Mutating a minibinder against GreA

An isoleucine, set in a loop between an aspartate and a glutamate, is the landmark of this site on GreA, a bacterial transcription elongation factor. Its greasy side chain has charged neighbours on both sides, and nearby strands offer a further mix of polar and nonpolar surface.

The target sequence is: MEKIHITRNGHAALNDELKRLKTEERPAIIKAIAEARAHGDLSENAEYHSAKEKQGFIEGRIKEIEGILARAEVVDPSRLSGPIKFGATVHLIDEDTEEERVYTIVGEPEADIERGLLNIKSPLARALIGREEGDSVEVRTPGGEKSYERVKGEYV

The starting binder, a small protein of three helices, is: DDASARRLAALFPEIKPLVELDEDSSFETYRRRFREALADNFGFTNPRADELAERLARRAVERR

Backbone model:
């Protein structure tokens, strides 16, 4: 697949990160490297070597985001309706703990399970696609099967 | 910060049962298994997953 779906919010966040990397992080690390070179022997200069490593991460992330944005097809969840699909915010009840869980189904580049942003390719998201209000869902996991009930999707 | 700690605390009960480890497993073994569980169960594989796995493993070790 050459195009990938990313939510409006995820796309904006990637653009914000790219701007920060290019306008703040990249110039700052270039300056830090120059200052480290002025301080002494480069082969034994921990400051210089740490800065060069950070530069590599910054440049690598810039290229990664640019590649993602070039492939991105932006989806605005607030314009969607119907059964659960990409962009849905899904409310579930964990049958084991009876706790409510809330996930938003998003593209892989913007996924962050800590924030409830669930990769559409994950087993749970795949099990949720096409479900309607009141459904139950069973998902196979390494630790056993996990069941959720009272599924409810919304588009916000 | 407080919001980050609350998010971790909320996630931990959901993901800990997916990690089958002995109580005395090393921190690195916990970290690796949490990283695998994030990838396998939630498709969470970007660099932020490494950081989260470390935080989850630290919480697991501290609670035993």
């Amino acid at each position: 697949m050459e195009k990938i779906h990313i939510t409006r919010n995820g796309h904006a966040a990637l653009n914000d990160e790219l701007k920060r990397l290019k306008t703040e992080e990249r110039p700052a690390i270039i300056k830090a490297i120059a200052e480290a070179r002025a301080h002494g022997d480069l082969s034994e200069n921990a400051e210089y070597h740490s800065a060069k490593e950070k530069q590599g991460f910054i440049e690598g992330r810039i290229k990664e985001i640019e590649g993602i944005l070039a492939r991105a097809e932006v989806v605005d969840p607030s314009r969607l309706s119907g059964p659960i699909k990409f962009g849905a915010t899904v409310h579930l009840i964990d049958e084991d703990t009876e706790e409510e869980r809330v996930y938003t189904i998003v593209g892989e580049p913007e996924a962050d399970i800590e924030r409830g942003l669930l990769n559409i390719k994950s087993p749970l998201a795949r099990a949720l696609i096409g479900r309607e209000e009141g459904d139950s869902v069973e998902v196979r996991t390494p630790g056993g099967e996990k069941s959720y009930e009272r599924v409810k999707g919304e588009y916000v | 910060d407080d919001a980050s700690a609350r998010r971790l605390a909320a996630l931990f009960p959901e993901i800990k049962p997916l990690v089958e480890l002995d109580e005395d497993s090393s921190f690195e073994t916990y970290r690796r298994r949490f990283r695998e569980a994030l990838a396998d169960n939630f498709g969470f594989t970007n660099p932020r997953a490494d950081e989260l796995a470390e935080r989850l493993a630290r919480r697991a070790v501290e609670r035993r």

All structures and binding effects here are model predictions, and experiments might show something different.

At the start, the binder's L11, F42 and F44 gather around that isoleucine, the target's I113. The binder's R48 and R55 form salt bridges with the flanking D112 and E114, while its E14 reaches the target's R101, Y103 and Y148. Throughout, residues numbered 64 or lower belong to the binder, and higher numbers belong to the target. Each trial mutates the parent, meaning the best design so far, and is compared with it.

Trial 1. Changing N to R at position 41, in the second helix, and F to L at position 44, in the following loop, gives a variant predicted to bind more weakly. In the parent, N41 rests against the target's T141, and F44 covers A111, D112 and I113. The variant cannot be placed on the target with confidence, so there are no new contacts to interpret. Either the long, charged arginine or the loss of the aromatic ring could be responsible. Neither mutation is kept.

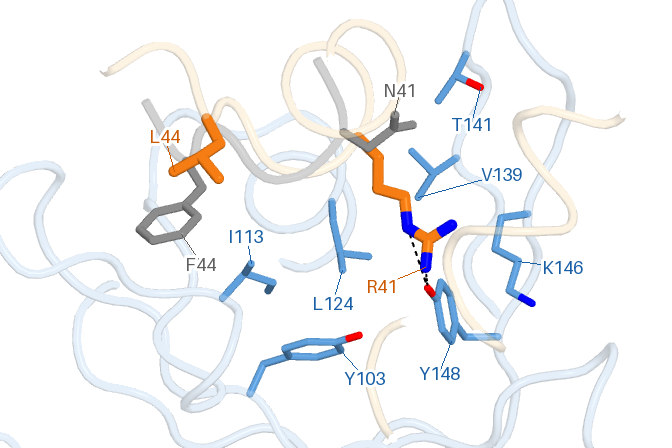
N to R at position 41 and F to L at position 44, with the target's I113, L124, V139 and T141; in the close-ups, old side chains are gray, new ones orange and target residues blue. Each close-up shows one of several predicted models, with close polar atoms joined by dashes; the text counts only contacts that most of the models share.

Trial 2. With N to F at position 41 alone, the design is predicted to bind much more tightly. Where the asparagine touched only T141, the phenylalanine settles against the target's L124, V139, K146 and Y148. Two aliphatic side chains, a tyrosine ring and the carbon stem of a lysine make a largely nonpolar patch, and covering it with a hydrophobic ring is the likely source of the gain. The binder's E14 also picks up packing against Y103 and a backbone hydrogen bond with K146, while R7 draws away from the target's R115. This variant becomes the parent.

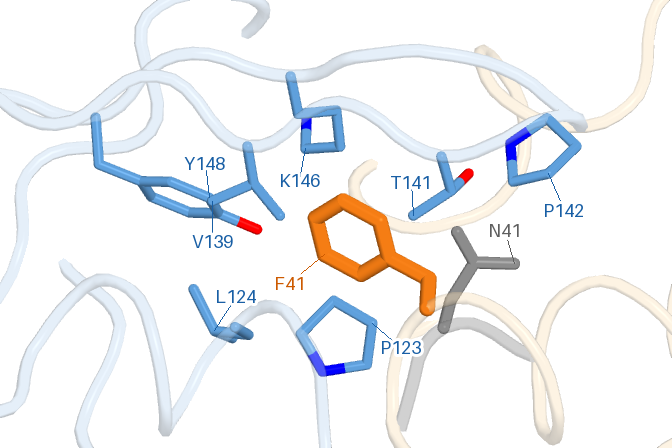
N to F at position 41, with the target's L124, V139, T141, K146 and Y148.

Trial 3. P to L at position 13, in the first helix, leaves predicted binding about the same. The proline only grazes the target's T97 and R101, and the leucine does little more, brushing E99 as well. A larger hydrophobic side chain seems to find nothing worth burying among these polar residues. The parent keeps its proline.

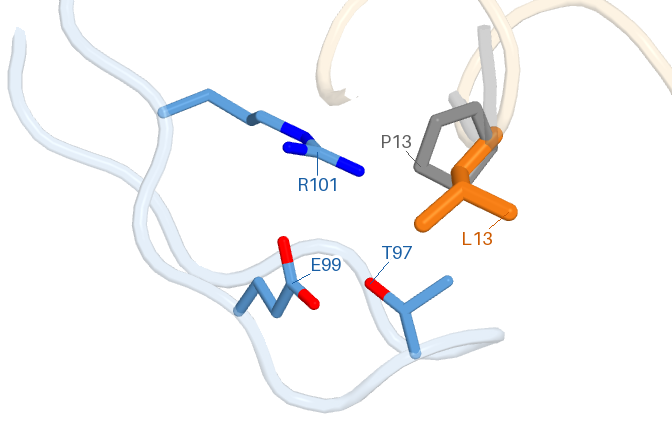
P to L at position 13, with the target's T97, E99 and R101.

Trial 4. After R to K at position 55, in the third helix, the design is predicted to bind about as tightly as before. Lysine forms the same salt bridge with the target's E114 that arginine did, which suggests that either long, positive side chain can serve here. The mutation is not carried forward.

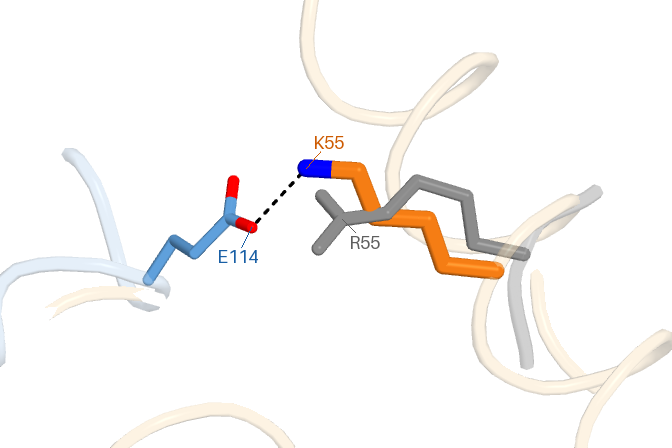
R to K at position 55, with the target's E114.

Trial 5. The pair E to I at position 14, in the first helix, and G to T at position 43, in the loop, is predicted to bind much more weakly. E14 had a salt bridge with the target's R101, hydrogen bonds to Y103 and Y148, and the backbone hydrogen bond with K146. Isoleucine retains only some packing on R101. T43 preserves the glycine's backbone hydrogen bond to the target's N119 and adds packing on N119, K121 and S122. Losing the glutamate's polar network is a plausible cause, but a branched threonine may also strain a loop that held glycine, and the two effects cannot be separated. Both mutations are dropped.

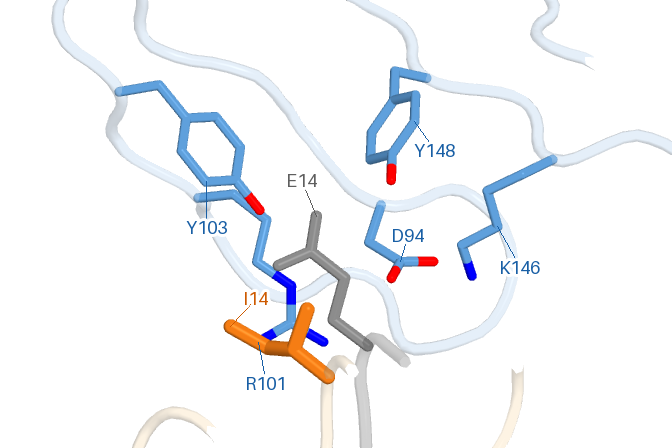
E to I at position 14, with the target's D94, R101, Y103, K146 and Y148.

Trial 6. Two neighbouring loop mutations, F to Q at position 44 and T to P at position 45, yield a design predicted to bind more tightly. Q44 still lies against the target's D112 and I113, and it adds hydrogen bonds to the backbone of A111 and I113, which a phenylalanine side chain cannot make. P45 rests on E108 and A111, whereas the threonine had only slight contact with E108. The binder's R48 also gains packing on D112. The amide may satisfy backbone groups of the target's loop while the proline stiffens the binder's own, though neither can be credited alone. Both pass into the new parent.

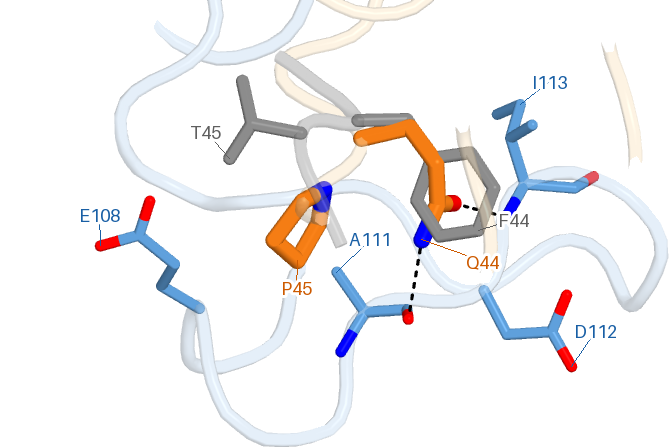
F to Q at position 44 and T to P at position 45, with the target's E108, A111, D112 and I113.

Trial 7. E to M at position 14 and L to F at position 18, both in the first helix, produce a variant predicted to bind more weakly. Methionine lies against the target's R101 and Y103 but makes none of the glutamate's salt bridge or hydrogen bonds. The leucine ran along G144, E145 and K146, while the phenylalanine touches T141 and K146, and the binder's F41 loses its own contact with K146. Nonpolar packing may be a poor substitute for the polar bonds at position 14, although the bulkier ring at 18 could contribute too. The parent is unchanged.

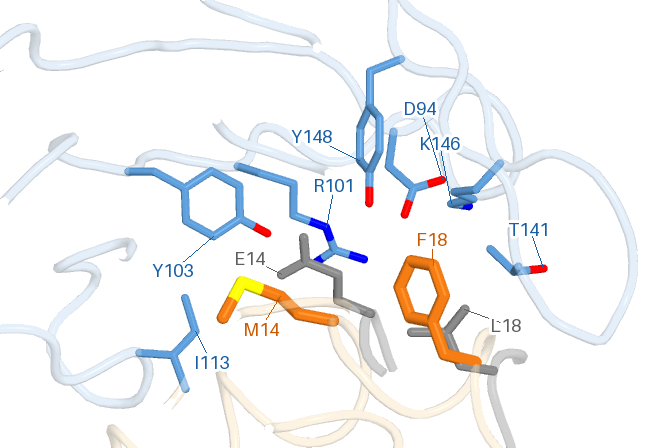
E to M at position 14 and L to F at position 18, with the target's R101, Y103, T141, K146 and Y148.

Trial 8. When A goes to F at position 37, in the second helix, the design is predicted to bind more weakly. The alanine had no lasting contact with the target, and the new ring reaches T141 and P142. Elsewhere, the binder's F42 gains contact with Y103, but E14 loses its backbone hydrogen bond with K146, P17 leaves D96, and Q44 loses its bond to A111. These scattered changes suggest that the ring nudges the whole binder out of position, so that the added contact costs more than it brings. Alanine stays.

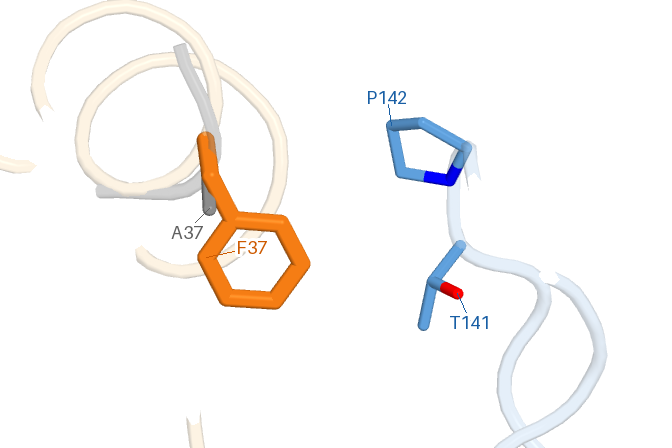
A to F at position 37, with the target's T141 and P142.

Trial 9. E to G at position 51, in the third helix, makes no appreciable difference to predicted binding. Neither residue keeps up any contact with the target. Glycine generally destabilizes helices, but no such cost shows in this comparison. The mutation is not adopted.

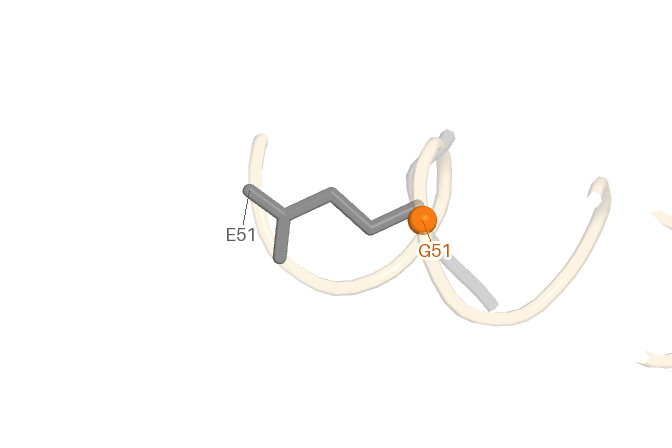
E to G at position 51, with no target residue near enough to be drawn.

Trial 10. A variant combining R to A at position 7, in the first helix, with F to Y at position 41 is predicted to bind much more weakly. In the parent, R7 lies against the target's E114 and near the like-charged R115, and F41 occupies the patch around L124 and V139. The variant has no reliable predicted arrangement on the target. Tyrosine differs from phenylalanine only by a hydroxyl, which could be costly to bury or could lack room, but this trial alone cannot distinguish that from the loss of the arginine. Both are discarded.

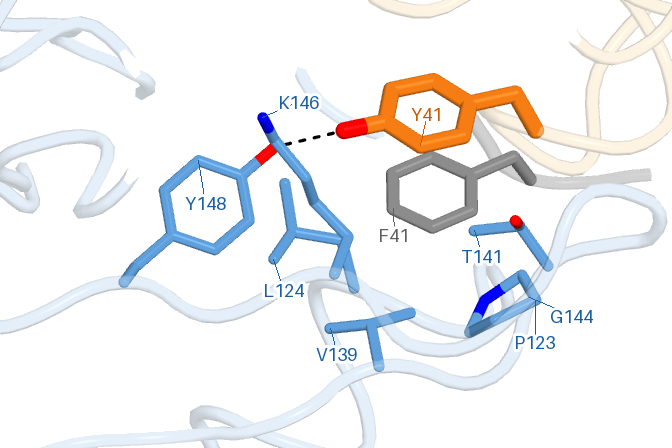
F to Y at position 41, with the target's L124, V139, K146 and Y148.

Trial 11. E to Q at position 14 together with Q to N at position 44 is predicted to bind more weakly. Q14 keeps the packing on the target's R101 and the hydrogen bond to Y103, but the neutral amide forms no salt bridge, and the bonds with Y148 and K146 disappear. N44, one carbon shorter than glutamine, no longer bonds to the backbone of A111 and I113 and merely skims E108 and N119. Even conservative swaps can undo contacts that depend on charge or reach, though how the loss divides between these two is unknown. The parent stands.

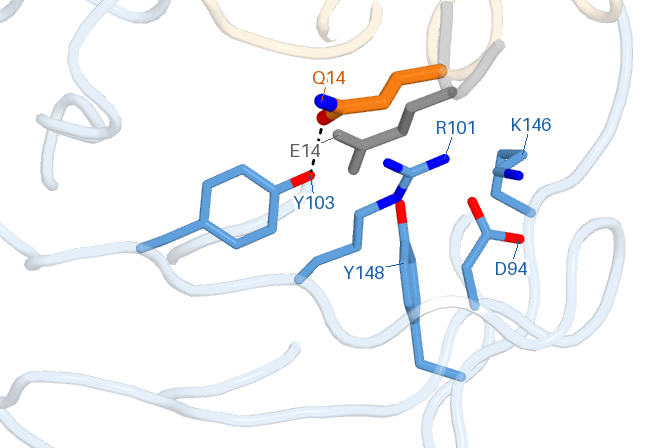
E to Q at position 14, with the target's R101, Y103, K146 and Y148.

Trial 12. With A to E at position 3 and P to R at position 13, both in the first helix, the design is predicted to bind more tightly. Position 3 has no sustained target contact before or after. R13 lies along the target's E99 and forms a salt bridge with it, something neither the proline nor the leucine of trial 3 could do. The binder's Q44 gains a hydrogen bond to the backbone of D112, while A10 loses its backbone bond with R101. The new charge pair is the most visible explanation, but an indirect contribution from E3 cannot be excluded. The variant, with both mutations, becomes the parent.

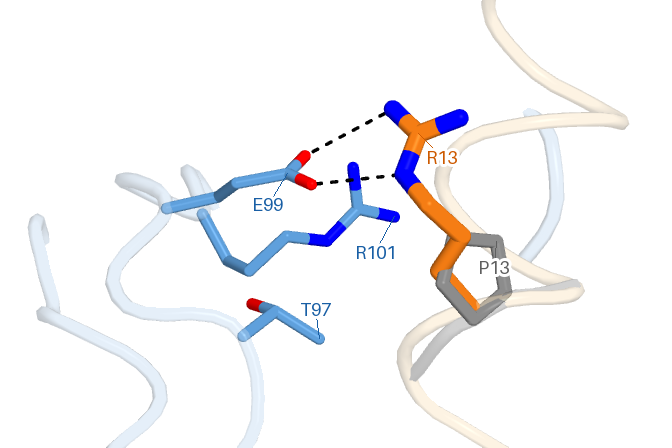
P to R at position 13, with the target's T97, E99 and R101.

Trial 13. L to R at position 52, in the third helix, gives a design predicted to bind much more weakly. Like the leucine, the arginine rests on the target's E114, and it adds salt bridges with both D112 and E114. However, the binder's Q44 loses its hydrogen bonds to the backbone of A111 and D112 and its packing on I113. The two acids already have partners in the binder's R48 and R55, so another arginine may bring little benefit while crowding the region and dislodging the glutamine. Leucine is retained.

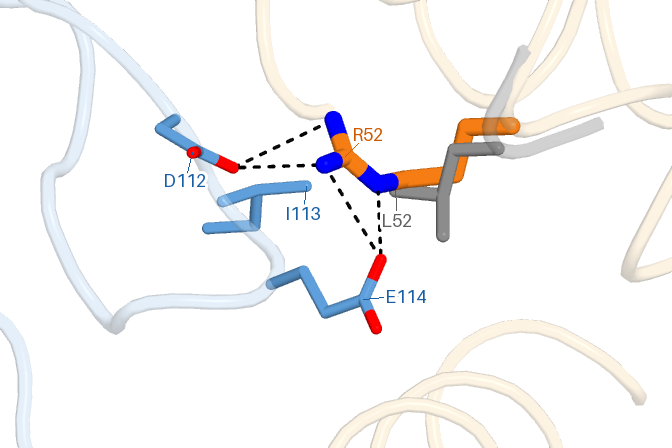
L to R at position 52, with the target's D112, I113 and E114.

Trial 14. The combination of L to Q at position 18 and R to I at position 33, in the second helix, is predicted to bind much more weakly. L18 lay against the target's G144 and K146. The glutamine touches T141 and K146, hydrogen-bonds to D96 and T141, and makes a backbone-to-backbone bond with G143. Meanwhile, the binder's E14 loses its packing on Y103, and R48 loses its salt bridge with D112. The new bonds may not repay the cost of taking a polar group out of water and disturbing these contacts. Position 33 stays clear of the target, but its mutation could still affect the binder's fold. Neither is kept.

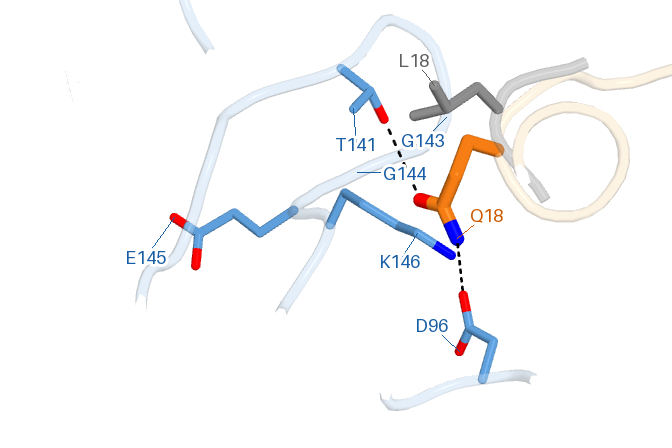
L to Q at position 18, with the target's D96, T141, G143, G144 and K146.

Trial 15. On its own, L to G at position 18 is predicted to make the design bind more weakly. The packing on the target's G144 and K146 vanishes, leaving only a faint touch on G143, and the binder's Q44 loses its packing on I113. This single mutation indicates that the leucine is useful, probably by filling space against the target and perhaps by supporting the helix. The parent keeps it.

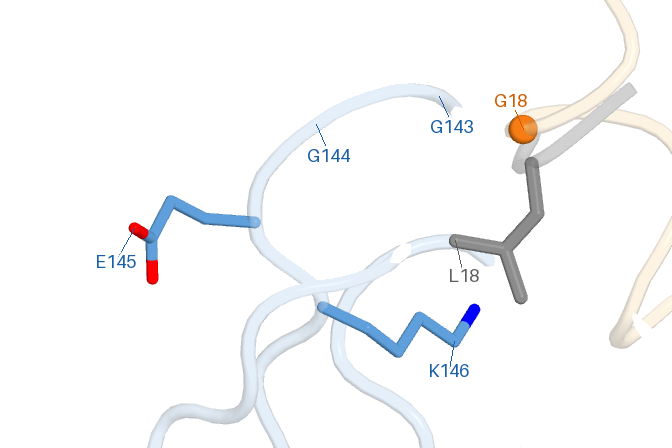
L to G at position 18, with the target's G143, G144, E145 and K146.

Trial 16. F to Y at position 42, at the end of the second helix, and G to K at position 43 make a variant predicted to bind much more weakly. In the parent, F42 sits against the target's I113 and L124, and the backbone of G43 bonds to N119. No dependable bound structure emerges for the variant, so the cause is uncertain. A hydroxyl between hydrophobic residues could be unfavorable, as could a long side chain where glycine allowed a close approach. Both are set aside.

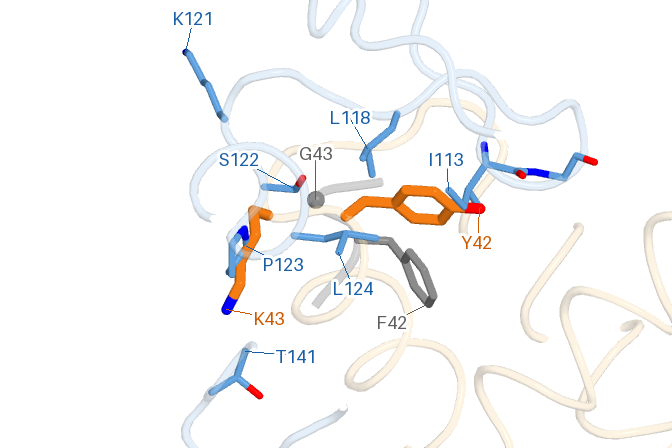
F to Y at position 42 and G to K at position 43, with the variant laid onto the parent's pose beside the target's I113, L118, K121, S122 and L124.

Trial 17. Tested alone, R to A at position 7 leaves the design predicted to bind about as tightly as the parent. The alanine gives up most of the contact with the target's E114 but also removes a positive charge near R115, and these effects may offset each other. This points to the tyrosine at position 41 as the likelier cause of the loss in trial 10, although the parent has changed since then. The arginine stays.

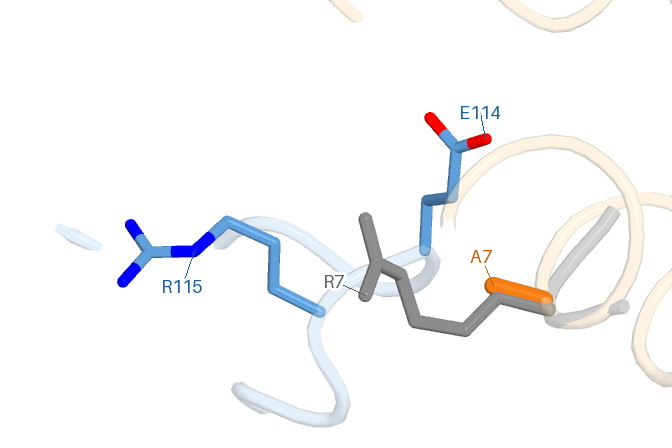
R to A at position 7, with the target's E114 and R115.

Trial 18. Following P to L at position 17, in the first helix, the design is predicted to bind much more weakly. The proline rests on the target's D96, whereas the leucine variant cannot be positioned with confidence, so its contacts offer no explanation. Proline may shape this stretch of helix in a way the interface needs, or leucine may be too large beside the aspartate. The mutation is rejected.

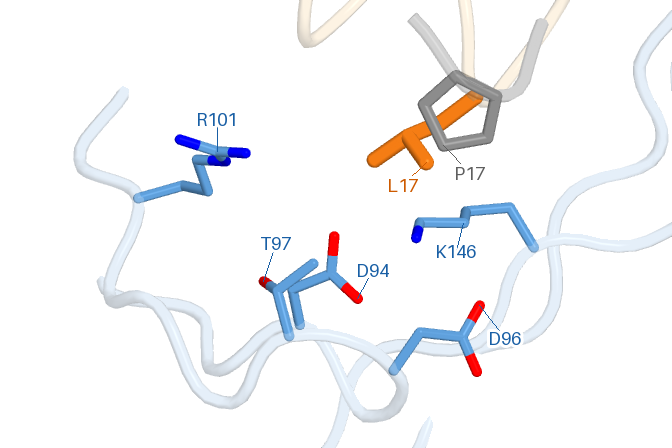
P to L at position 17, with the target's D94, D96, T97, R101 and K146.

The best design overall is the one from trial 12. It carries A to E at position 3, P to R at position 13, N to F at position 41, F to Q at position 44 and T to P at position 45. Its interface is modelled with confidence, and it is predicted to bind much more tightly than the starting binder.

The final sequence is: DDESARRLAALFREIKPLVELDEDSSFETYRRRFREALADFFGQPNPRADELAERLARRAVERR

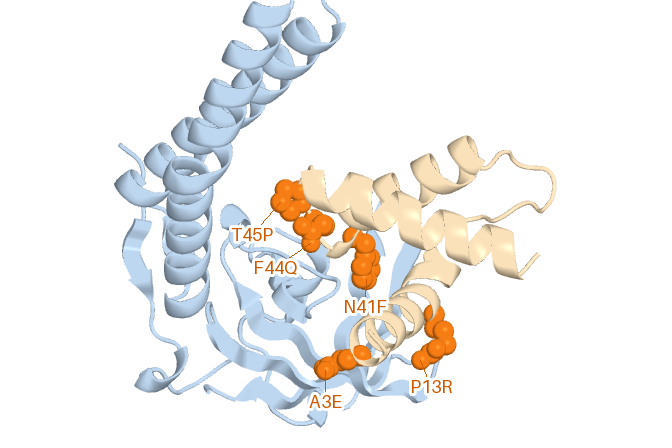
The whole final complex, with the target in pale blue, the binder in pale orange and the side chains that differ from the start as orange spheres.

For this target, the predictions favor a nonpolar centre surrounded by well-matched polar contacts. The clearest preference is for phenylalanine at binder position 41, against the target's L124, V139, K146 and Y148. Beside it, F42 and L11 cover the target's I113, L18 fills the space by G144 and K146, and P17 meets D96. In the binder's loop, the favored arrangement is glycine at 43, a glutamine at 44 long enough to reach the backbone of the target's A111 to I113, and proline at 45, although each was changed only alongside another mutation.

Among the charges, the predictions favor glutamate at binder position 14 for the target's R101, Y103 and Y148, and arginine at 13 for E99, again on evidence from paired mutations. R48 pairs with the target's D112, and either arginine or lysine at 55 suits E114. Positions 7 and 51 tolerate the small residues tried. The predictions argue against a bulky ring at 37, arginine at 52, leucine at 17 and glycine at 18, and less directly against tyrosine at 41 or 42. An added contact appears worthwhile only when it leaves the rest of the interface largely in place.